The target is the UPF0342 protein GM661_14025 from Halanaerobiaceae, or possibly one domain of it. Its binding site is mostly helical, with adjoining loops, and the binder is a nanobody (VHH). Structures and outcomes alike come from a predictive model, so each effect on binding is at best a plausible estimate and none has been measured.

Target sequence: MAVYDLSHRLAKMLKKSDEYKAYLEARKQVMTDEKTKEMLLDFKKEQYKLQAKQFSGQEIDEDDKKRLTNLQEIVNLNNVIKKYMEAEYRVTILLNDVQEILFGDLEIGLPQDEEKHPTD

Starting nanobody: QVQLQESGGGLVQAGGSLRLSCAASGTIFSIKFGGWYRQAPGKEREFVATIISPDRINYADSVKGRFTISRDNAKNTVYLQMNSLKPEDTAVYYCAVVLRLGGGKIYWGQGTQVTVSS

Computed backbone of the complex, before any changes:
């Protein structure tokens, strides 16, 4: 069985997975209501801004924390958004697990001097 | 395992230039955030530059106007162009990235030595 045939079958099975199906259904439910969609997008935007500040070594001030806390409370009260966040998390874990299975032990390229891939 | 492959370091005369590269391998996910930090002997690691998006780039005051960070999404690679190098730029430079769909984890390179002589 050739690598390409198995890769196509894997792609098909990912689309049929419970995780992916649940993600698509939860996404559909969010998209049904514009207010719900806007709330989720606002939460994602604030989350992104804080991650970027932390990555850039910038301080998270009290206004930043307050905004995120407020959005988190709103998200926690909305069952449609909660289901979406849970489904997104689960499908992300599936994708990361598949990536590790496919690439975790591959040795690609020429060994560089002292710059080998370390074992974690 | 995700690996960051740094290259482009070395010894250079003051006033010279170097271009650092950091390629992410072992992942199918693209770079979300890219950055460079550096650590001189006996000092704490310090921020140098980050690229959050094409429109959101940050530099430490000490390198503004001399260093330029960029990325090539097709090669999953972050670059640091270092011009007008000074002896105080001597340090081990570390690449840092956050990957899309990577849960926010920060991946670090092993570091590349940059030495600027007078």
């Amino acid at each position: 069985m050739a690598v390409y045939d198995l890769s196509h079958r894997l792609a098909k099975m990912l689309k049929k997975s419970d995780e992916y199906k649940a993600y698509l259904e939860a996404r559909k439910q969010v998209m049904t209501d514009e207010k719900t969609k806007e709330m989720l997008l606002d939460f994602k935007k604030e989350q992104y801004k804080l991650q970027a500040k932390q990555f850039s070594g910038q301080e998270i001030d009290e206004d930043d924390k307050k905004r995120l806390t407020n959005l988190q409370e709103i998200v926690n009260l909305n069952n449609v958004i909660k289901k979406y966040m849970e489904a997104e998390y689960r499908v992300t874990i599936l994708l990361n697990d598949v990536q590790e299975i496919l690439f975790g032990d591959l040795e690609i390229g020429l060994p560089q001097d002292e710059e080998k891939h370390p074992t974690d | 395992q995700v690996q960051l492959q740094e290259s482009g370091g070395g010894l250079v005369q003051a006033g010279g230039s170097l271009r650092l590269s950091c390629a992410a391998s072992g992942t199918i996910f693209s770079i979300k955030f890219g950055g460079w930090y550096r650590q001189a002997p006996g000092k704490e690691r310090e921020f140098v530059a980050t690229i959050i998006s094409p429109d959101r780039i940050n530099y430490a005051d000490s390198v503004k106007g001399r260093f330029t960070i960029s990325r090539d999404n097709a090669k999953n690679t972050v670059y640091l162009q270092m011009n007008s190098l000074k002896p105080e730029d001597t340090a081990v430079y570390y690449c840092a990235v956050v990957l899309r769909l990577g849960g926010g984890k920060i991946y670090w390179g092993q570091g590349t030595q940059v030495t600027v002589s007078s």

Numbering runs sequentially along each chain, without an antibody scheme. In the starting complex, the nanobody meets the target's Tyr48, Gln51, Ala52, Phe55 and Ser56 in one region and its Leu95, Asn96, Gln99 and Phe103 in another. All replacements are in the nanobody. Each mutant is made from and compared with the baseline, the best design up to that point.

Gly103Leu alters a CDR3 glycine that has no steady contact with the target. The modelled interface improves, and this mutant becomes the baseline. The leucine lies against target Tyr89, Thr92, Ile93 and Asn96, probably covering partly nonpolar helix surface that glycine has no side chain to reach.

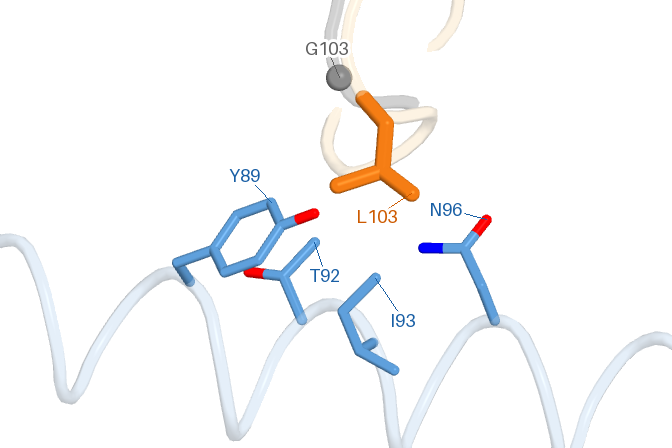
Gly103Leu is shown with target Tyr89, Thr92, Ile93 and Asn96, with the old residue gray, the new one orange and the target blue, as in all close-ups. Only one of the repeated predictions is pictured each time, with dashes for its possible hydrogen bonds; some don't hold up in repeat predictions, and the text doesn't count them.

Leu101Trp replaces a CDR3 leucine that rests on target Thr92 and hydrogen-bonds through the backbone to Asn96. Computed binding is essentially unchanged, so leucine stays. Tryptophan keeps both contacts and also reaches target Val91 and Leu95, showing that a wider footprint need not bring a gain.

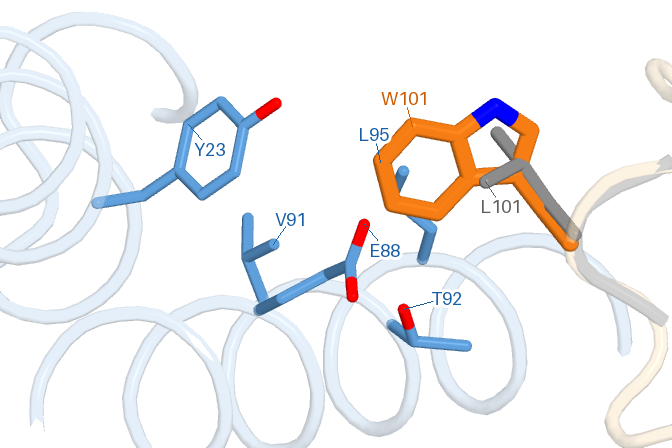
Leu101Trp is shown with target Tyr23, Glu88, Val91, Thr92 and Leu95.

Tyr107Trp exchanges a CDR3 aromatic residue that makes no consistent target contact. The mutant is level with the baseline and is not kept. Tryptophan also finds no lasting partner, which presumably explains the indifference.

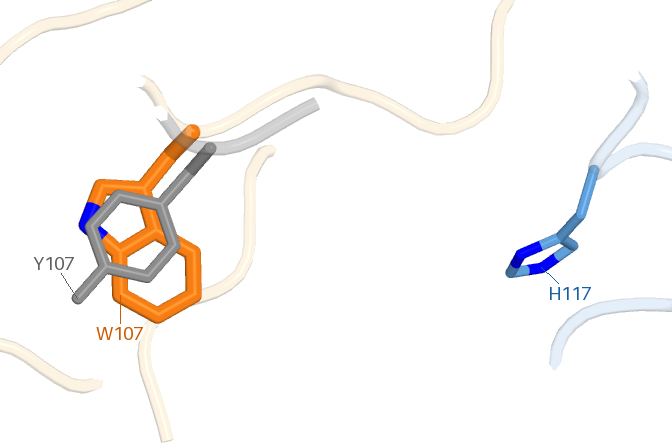
Tyr107Trp is shown with target His117.

Thr50Met changes a CDR2 threonine that sits against target Phe55 and Ser56 and hydrogen-bonds to the latter. The modelled interaction gets weaker. Methionine adds contact with target Ala52 but cannot supply the hydroxyl bond, and the binder's Ile52 loses its backbone bond to Tyr48 and its contact with Ala52. The longer side chain may displace its neighbour.

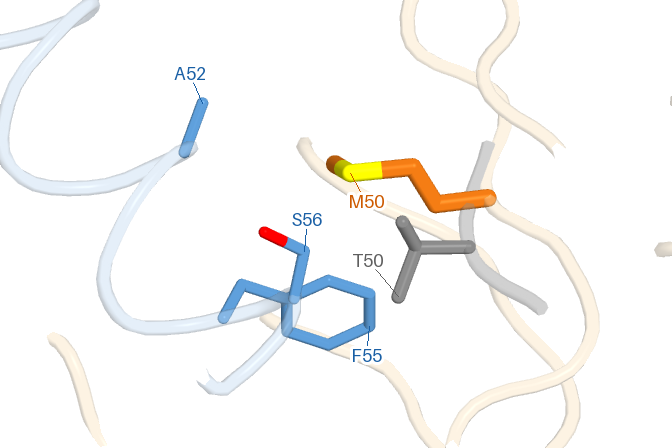
Thr50Met is shown with target Ala52, Phe55 and Ser56.

Ile52Phe alters the CDR2 residue that lies on target Tyr48 and Ala52, with a backbone hydrogen bond to Tyr48. Computed binding goes down. The bond survives, but the ring trades packing on Tyr48 for Phe55, and the binder's Thr50 no longer packs against target Ser56. Although framework Arg45 gains contact with target Pro118, the ring seems too bulky to preserve the local fit.

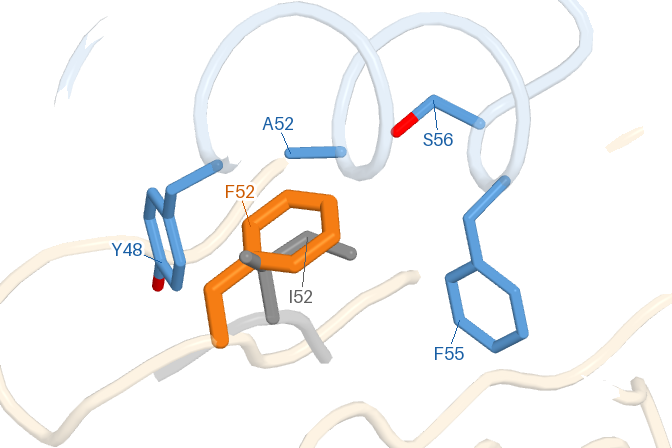
Ile52Phe is shown with target Tyr48, Ala52, Phe55 and Ser56.

Gly26Pro replaces a CDR1 glycine that only grazes target Gln99 and Phe103. The modelled interface is about as good as before, and glycine remains. Proline settles against Phe103, but this small nonpolar contact apparently adds little.

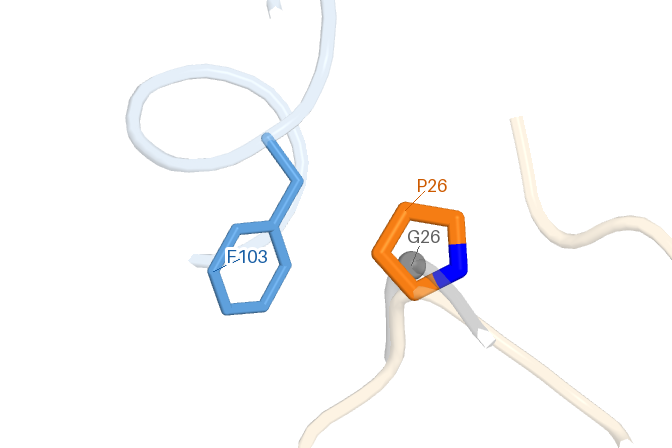
Gly26Pro is shown with target Phe103.

Phe29Ser + Thr50Val changes the CDR1 ring resting on target Leu95, Asn96 and Gln99, along with the CDR2 threonine bonded to Ser56. The pair is expected to reduce affinity sharply. No reliable binding arrangement emerges. Serine gives up a broad nonpolar surface and valine lacks threonine's hydroxyl, so either loss could be responsible.

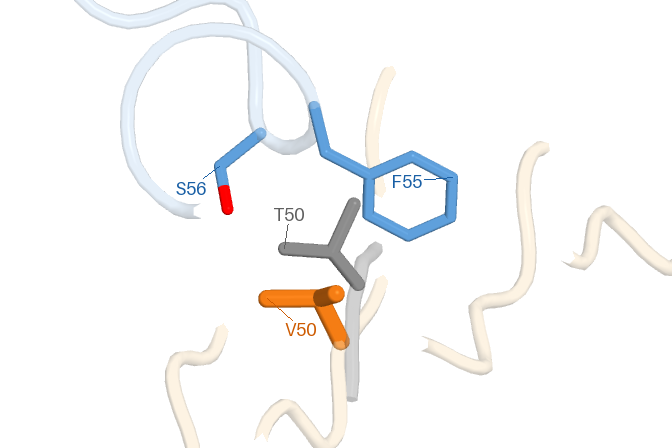
Thr50Val is shown with target Phe55 and Ser56.

Phe29Tyr + Phe33Tyr adds a hydroxyl to two CDR1 rings, the first on target Leu95, Asn96 and Gln99, the second on Tyr48, Gln51, Ala52 and Phe55. The mutant is far inferior by the score, and its placement on the target is uncertain. A hydroxyl buried without a partner is costly, which could apply at either position.

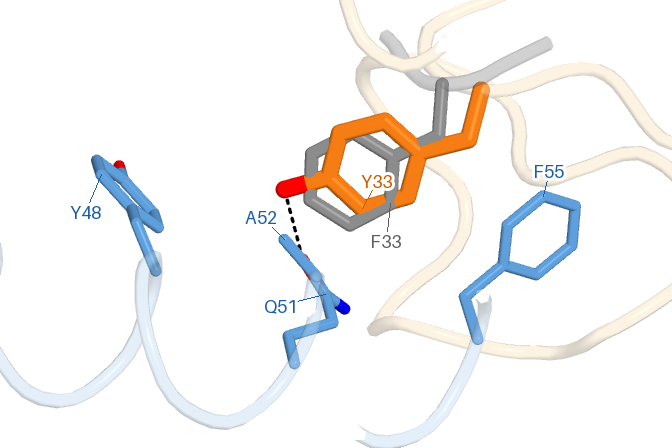
Phe33Tyr is shown with target Tyr48, Gln51, Ala52 and Phe55.

Gly35Phe + Thr50Glu replaces a CDR1 glycine at the fringe of target Phe55 and the threonine that contacts Phe55 and Ser56. The modelled interface deteriorates severely, leaving no dependable pose. A new ring may crowd Phe55, and glutamate may bury an unpaired charge, but the two effects cannot be separated.

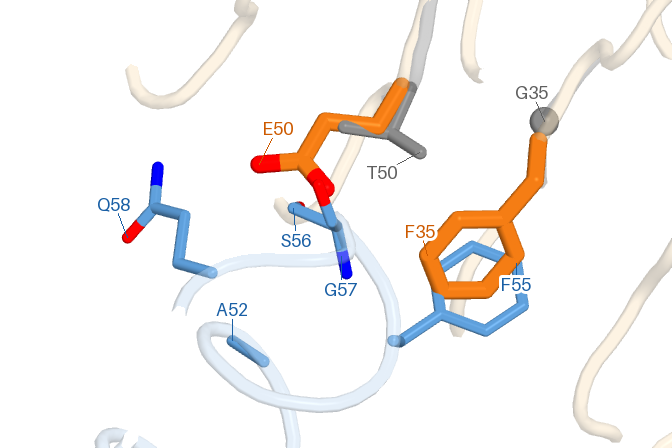
Gly35Phe + Thr50Glu is laid onto the earlier design's pose, with target Ala52, Phe55, Ser56, Gly57 and Gln58.

Thr27Val + Phe33Ser alters two CDR1 residues, one hydrogen-bonded to target Gln99 and the other spanning Tyr48, Gln51, Ala52 and Phe55. Computed binding drops steeply, and the model cannot place the nanobody with confidence. The combined loss of a bonding hydroxyl and a large packing surface is a plausible cause.

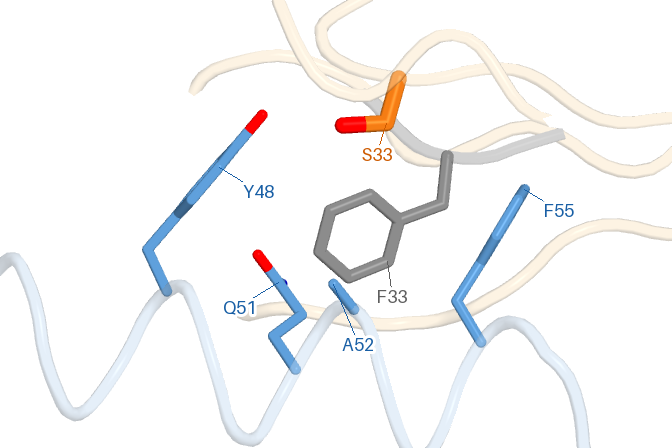
Phe33Ser is shown with target Tyr48, Gln51, Ala52 and Phe55.

Phe33Tyr + Tyr107Phe adds a hydroxyl to the ring lying among target Tyr48, Gln51, Ala52 and Phe55 and removes one from a CDR3 residue without steady contacts. The modelled interaction gets much weaker, with no trustworthy complex. Because position 107 tolerated tryptophan, suspicion falls on the binder's Tyr33, though it is never tested alone.

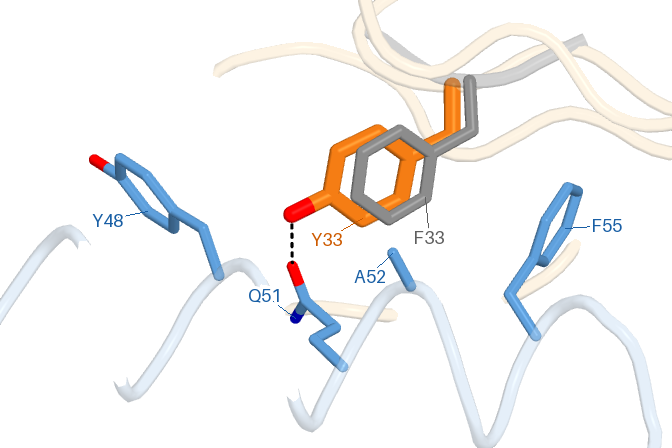
Phe33Tyr is shown with target Tyr48, Gln51, Ala52 and Phe55.

Ile28Leu + Val98Ile changes a CDR1 residue that rests on target Phe103, with a backbone bond to Gln99, and a CDR3 residue touching Phe55. The pair is expected to enhance affinity, and both replacements enter the baseline. Leucine keeps the same partners, while isoleucine extends to target Gln51 as well as Phe55. Snugger nonpolar packing at either position could account for the gain.

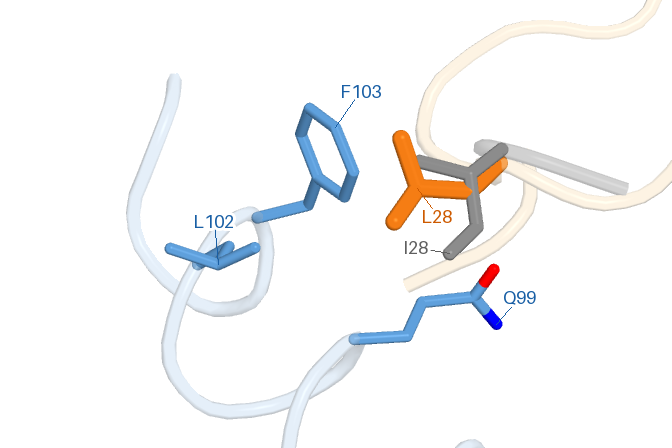
Ile28Leu is shown with target Gln99, Leu102 and Phe103.

Leu28Gln replaces the new leucine, which lies on target Phe103 and bonds through the backbone to Gln99. Computed binding goes down markedly. Glutamine retains both contacts, so the partners alone do not explain the drop. A polar amide is probably a poorer match for the Phe103 ring than leucine or isoleucine.

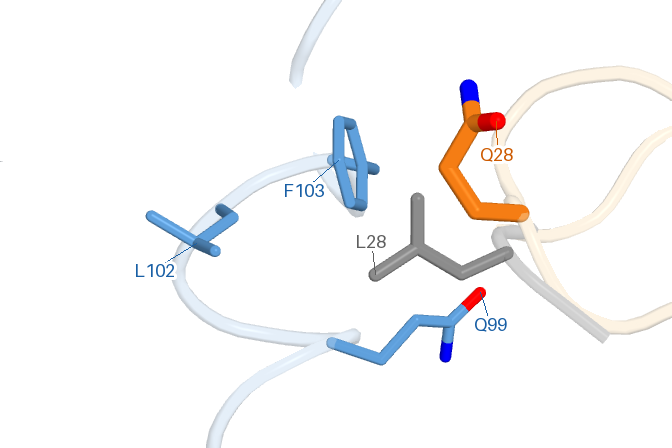
Leu28Gln is shown with target Gln99, Leu102 and Phe103.

Ile52Tyr revisits the CDR2 isoleucine packed against target Tyr48 and Ala52. By the score this mutant is greatly inferior, and it has no well-defined binding mode. Together with the phenylalanine result, this suggests that an aromatic ring fits poorly here, with the hydroxyl perhaps adding to the difficulty.

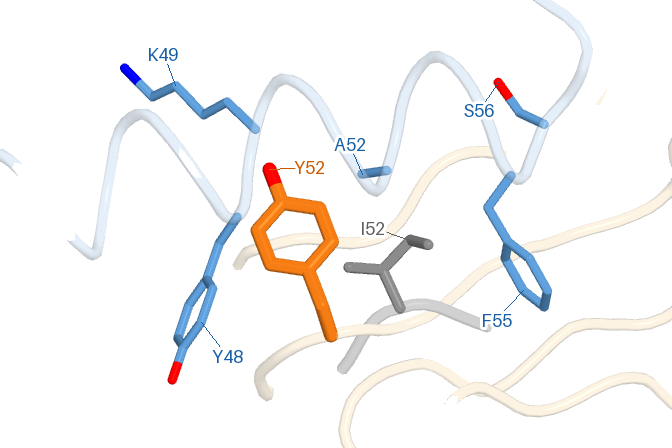
Ile52Tyr is shown with target Tyr48, Lys49, Ala52, Phe55 and Ser56.

Gly26Leu + Ile106Thr changes the CDR1 glycine that brushes target Gln99 and Phe103 and a CDR3 isoleucine lying on Phe55. The modelled interaction gets stronger, and both are carried forward. Leucine reaches Ile108 in a target loop, which proline did not, while threonine maintains contact with Phe55. The new nonpolar pairing is an attractive explanation, but neither replacement is isolated.

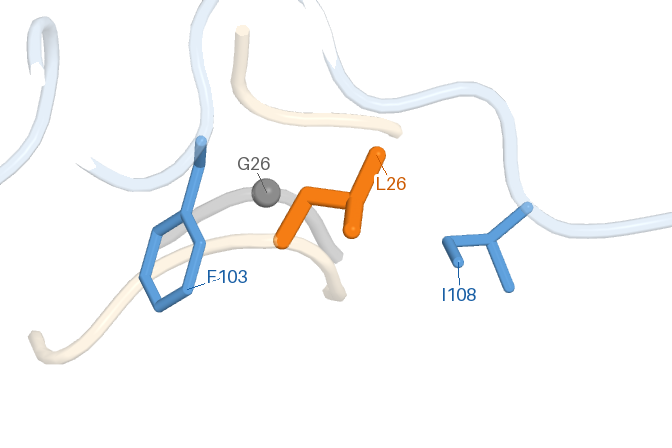
Gly26Leu is shown with target Phe103 and Ile108.

Phe29Leu + Asn58Asp replaces the ring on target Leu95, Asn96 and Gln99 and a CDR2 asparagine hydrogen-bonded to Ser56. The modelled interface deteriorates. Leucine holds on to Gln99 only, and aspartate merely skims target Ser56 and Gln58. Both the reduced packing and the missing bond may contribute.

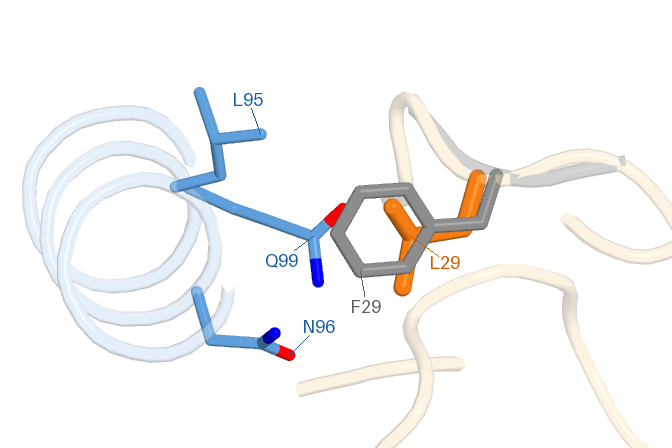
Phe29Leu is shown with target Leu95, Asn96 and Gln99.

Gly34Asp + Ile98Arg alters a CDR1 glycine in marginal contact with target Phe55 and the CDR3 isoleucine against Gln51 and Phe55. A large reduction in affinity is expected, and the model finds no convincing pose. Both replacements put charge and bulk near Phe55, where shedding water would probably be costly.

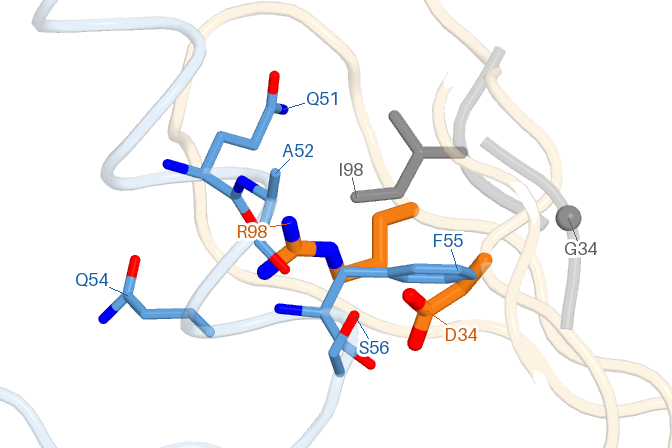
Gly34Asp + Ile98Arg is laid onto the earlier design's pose, with target Gln51, Ala52, Gln54, Phe55 and Ser56.

Phe29Tyr + Ala96Met changes the ring on target Leu95, Asn96 and Gln99 and a CDR3 alanine touching Phe55. Computed binding falls far below the baseline, and the complex is no longer predicted reliably. Methionine may overfill the space beside Phe55, or the tyrosine hydroxyl may be poorly accommodated. Both mutants carrying Tyr29 fare badly, but each has a second replacement.

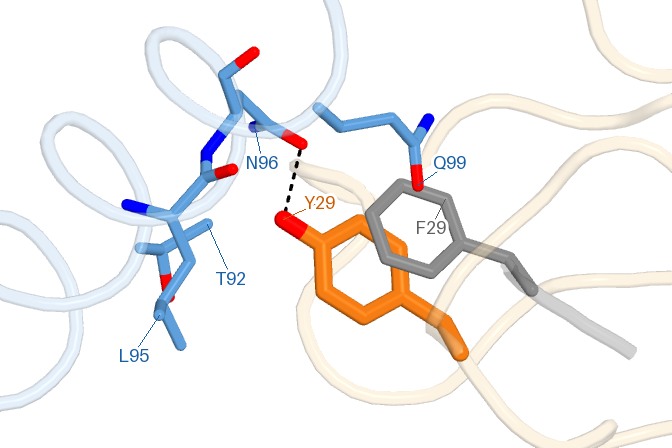
Phe29Tyr is shown with target Thr92, Leu95, Asn96 and Gln99.

Phe29Trp enlarges that same CDR1 ring on target Leu95, Asn96 and Gln99. The modelled interaction is about equally strong, so phenylalanine is retained. Tryptophan keeps these partners and adds a hydrogen bond to Asn96, and the binder's Gln1 gains a backbone bond to target Glu100. However, the binder's Leu103 loses contact with target Asn96, and its Thr106 with Phe55, so gains and losses may cancel.

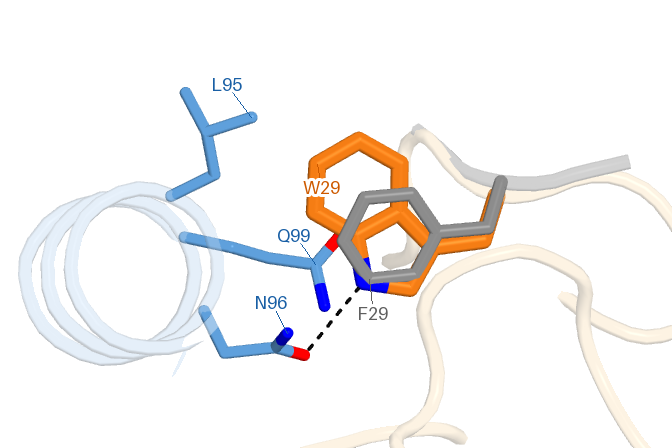
Phe29Trp is shown with target Leu95, Asn96 and Gln99.

The best design overall carries Gly26Leu + Ile28Leu + Val98Ile + Gly103Leu + Ile106Thr. It is far superior to the starting nanobody by the score, and its interface is predicted with confidence.

Final nanobody: QVQLQESGGGLVQAGGSLRLSCAASLTLFSIKFGGWYRQAPGKEREFVATIISPDRINYADSVKGRFTISRDNAKNTVYLQMNSLKPEDTAVYYCAVILRLGLGKTYWGQGTQVTVSS

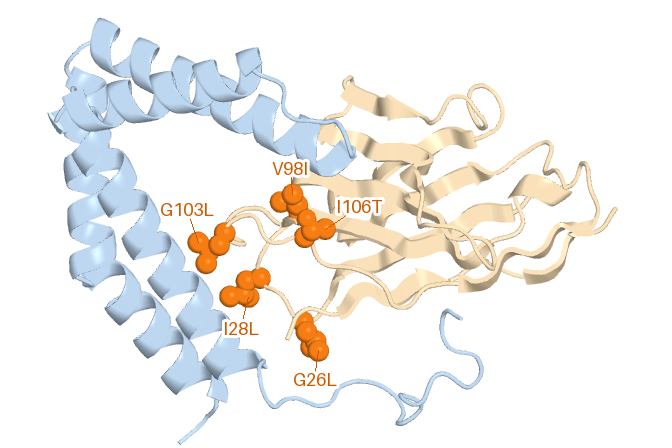
The final complex is shown with the target pale blue, the binder pale orange and the side chains that differ from the start as orange spheres.

The predictions favor close, uncharged packing around the target's Phe55 and neighbouring Tyr48, Gln51 and Ala52. The binder supplies this with Phe33, aliphatic Ile52 and Ile98, and the smaller Ala96 and Thr106, with glycines at 34 and 35. They also favor keeping the binder's Thr50 and Asn58 as hydrogen-bond partners for target Ser56. Its Lys32 bond to target Gln51 and Tyr37 bonds to the target backbone persist but are untested.

In the other region, the predictions favor phenylalanine or tryptophan at binder position 29 over target Leu95, Asn96 and Gln99, with Thr27 bonding to Gln99. Aliphatic side chains suit the surrounding surface: the binder's Leu28 on target Phe103, Leu26 on Ile108, and Leu103 on the Tyr89, Thr92, Ile93 and Asn96 patch, the only gain traced to a single replacement.

The clearest things to avoid in the binder are glutamine at 28, methionine at 50 and phenylalanine or tyrosine at 52. On the less certain evidence of paired replacements, the predictions also disfavor tyrosine or smaller residues at 29 and 33, and charged or much larger side chains beside the target's Phe55.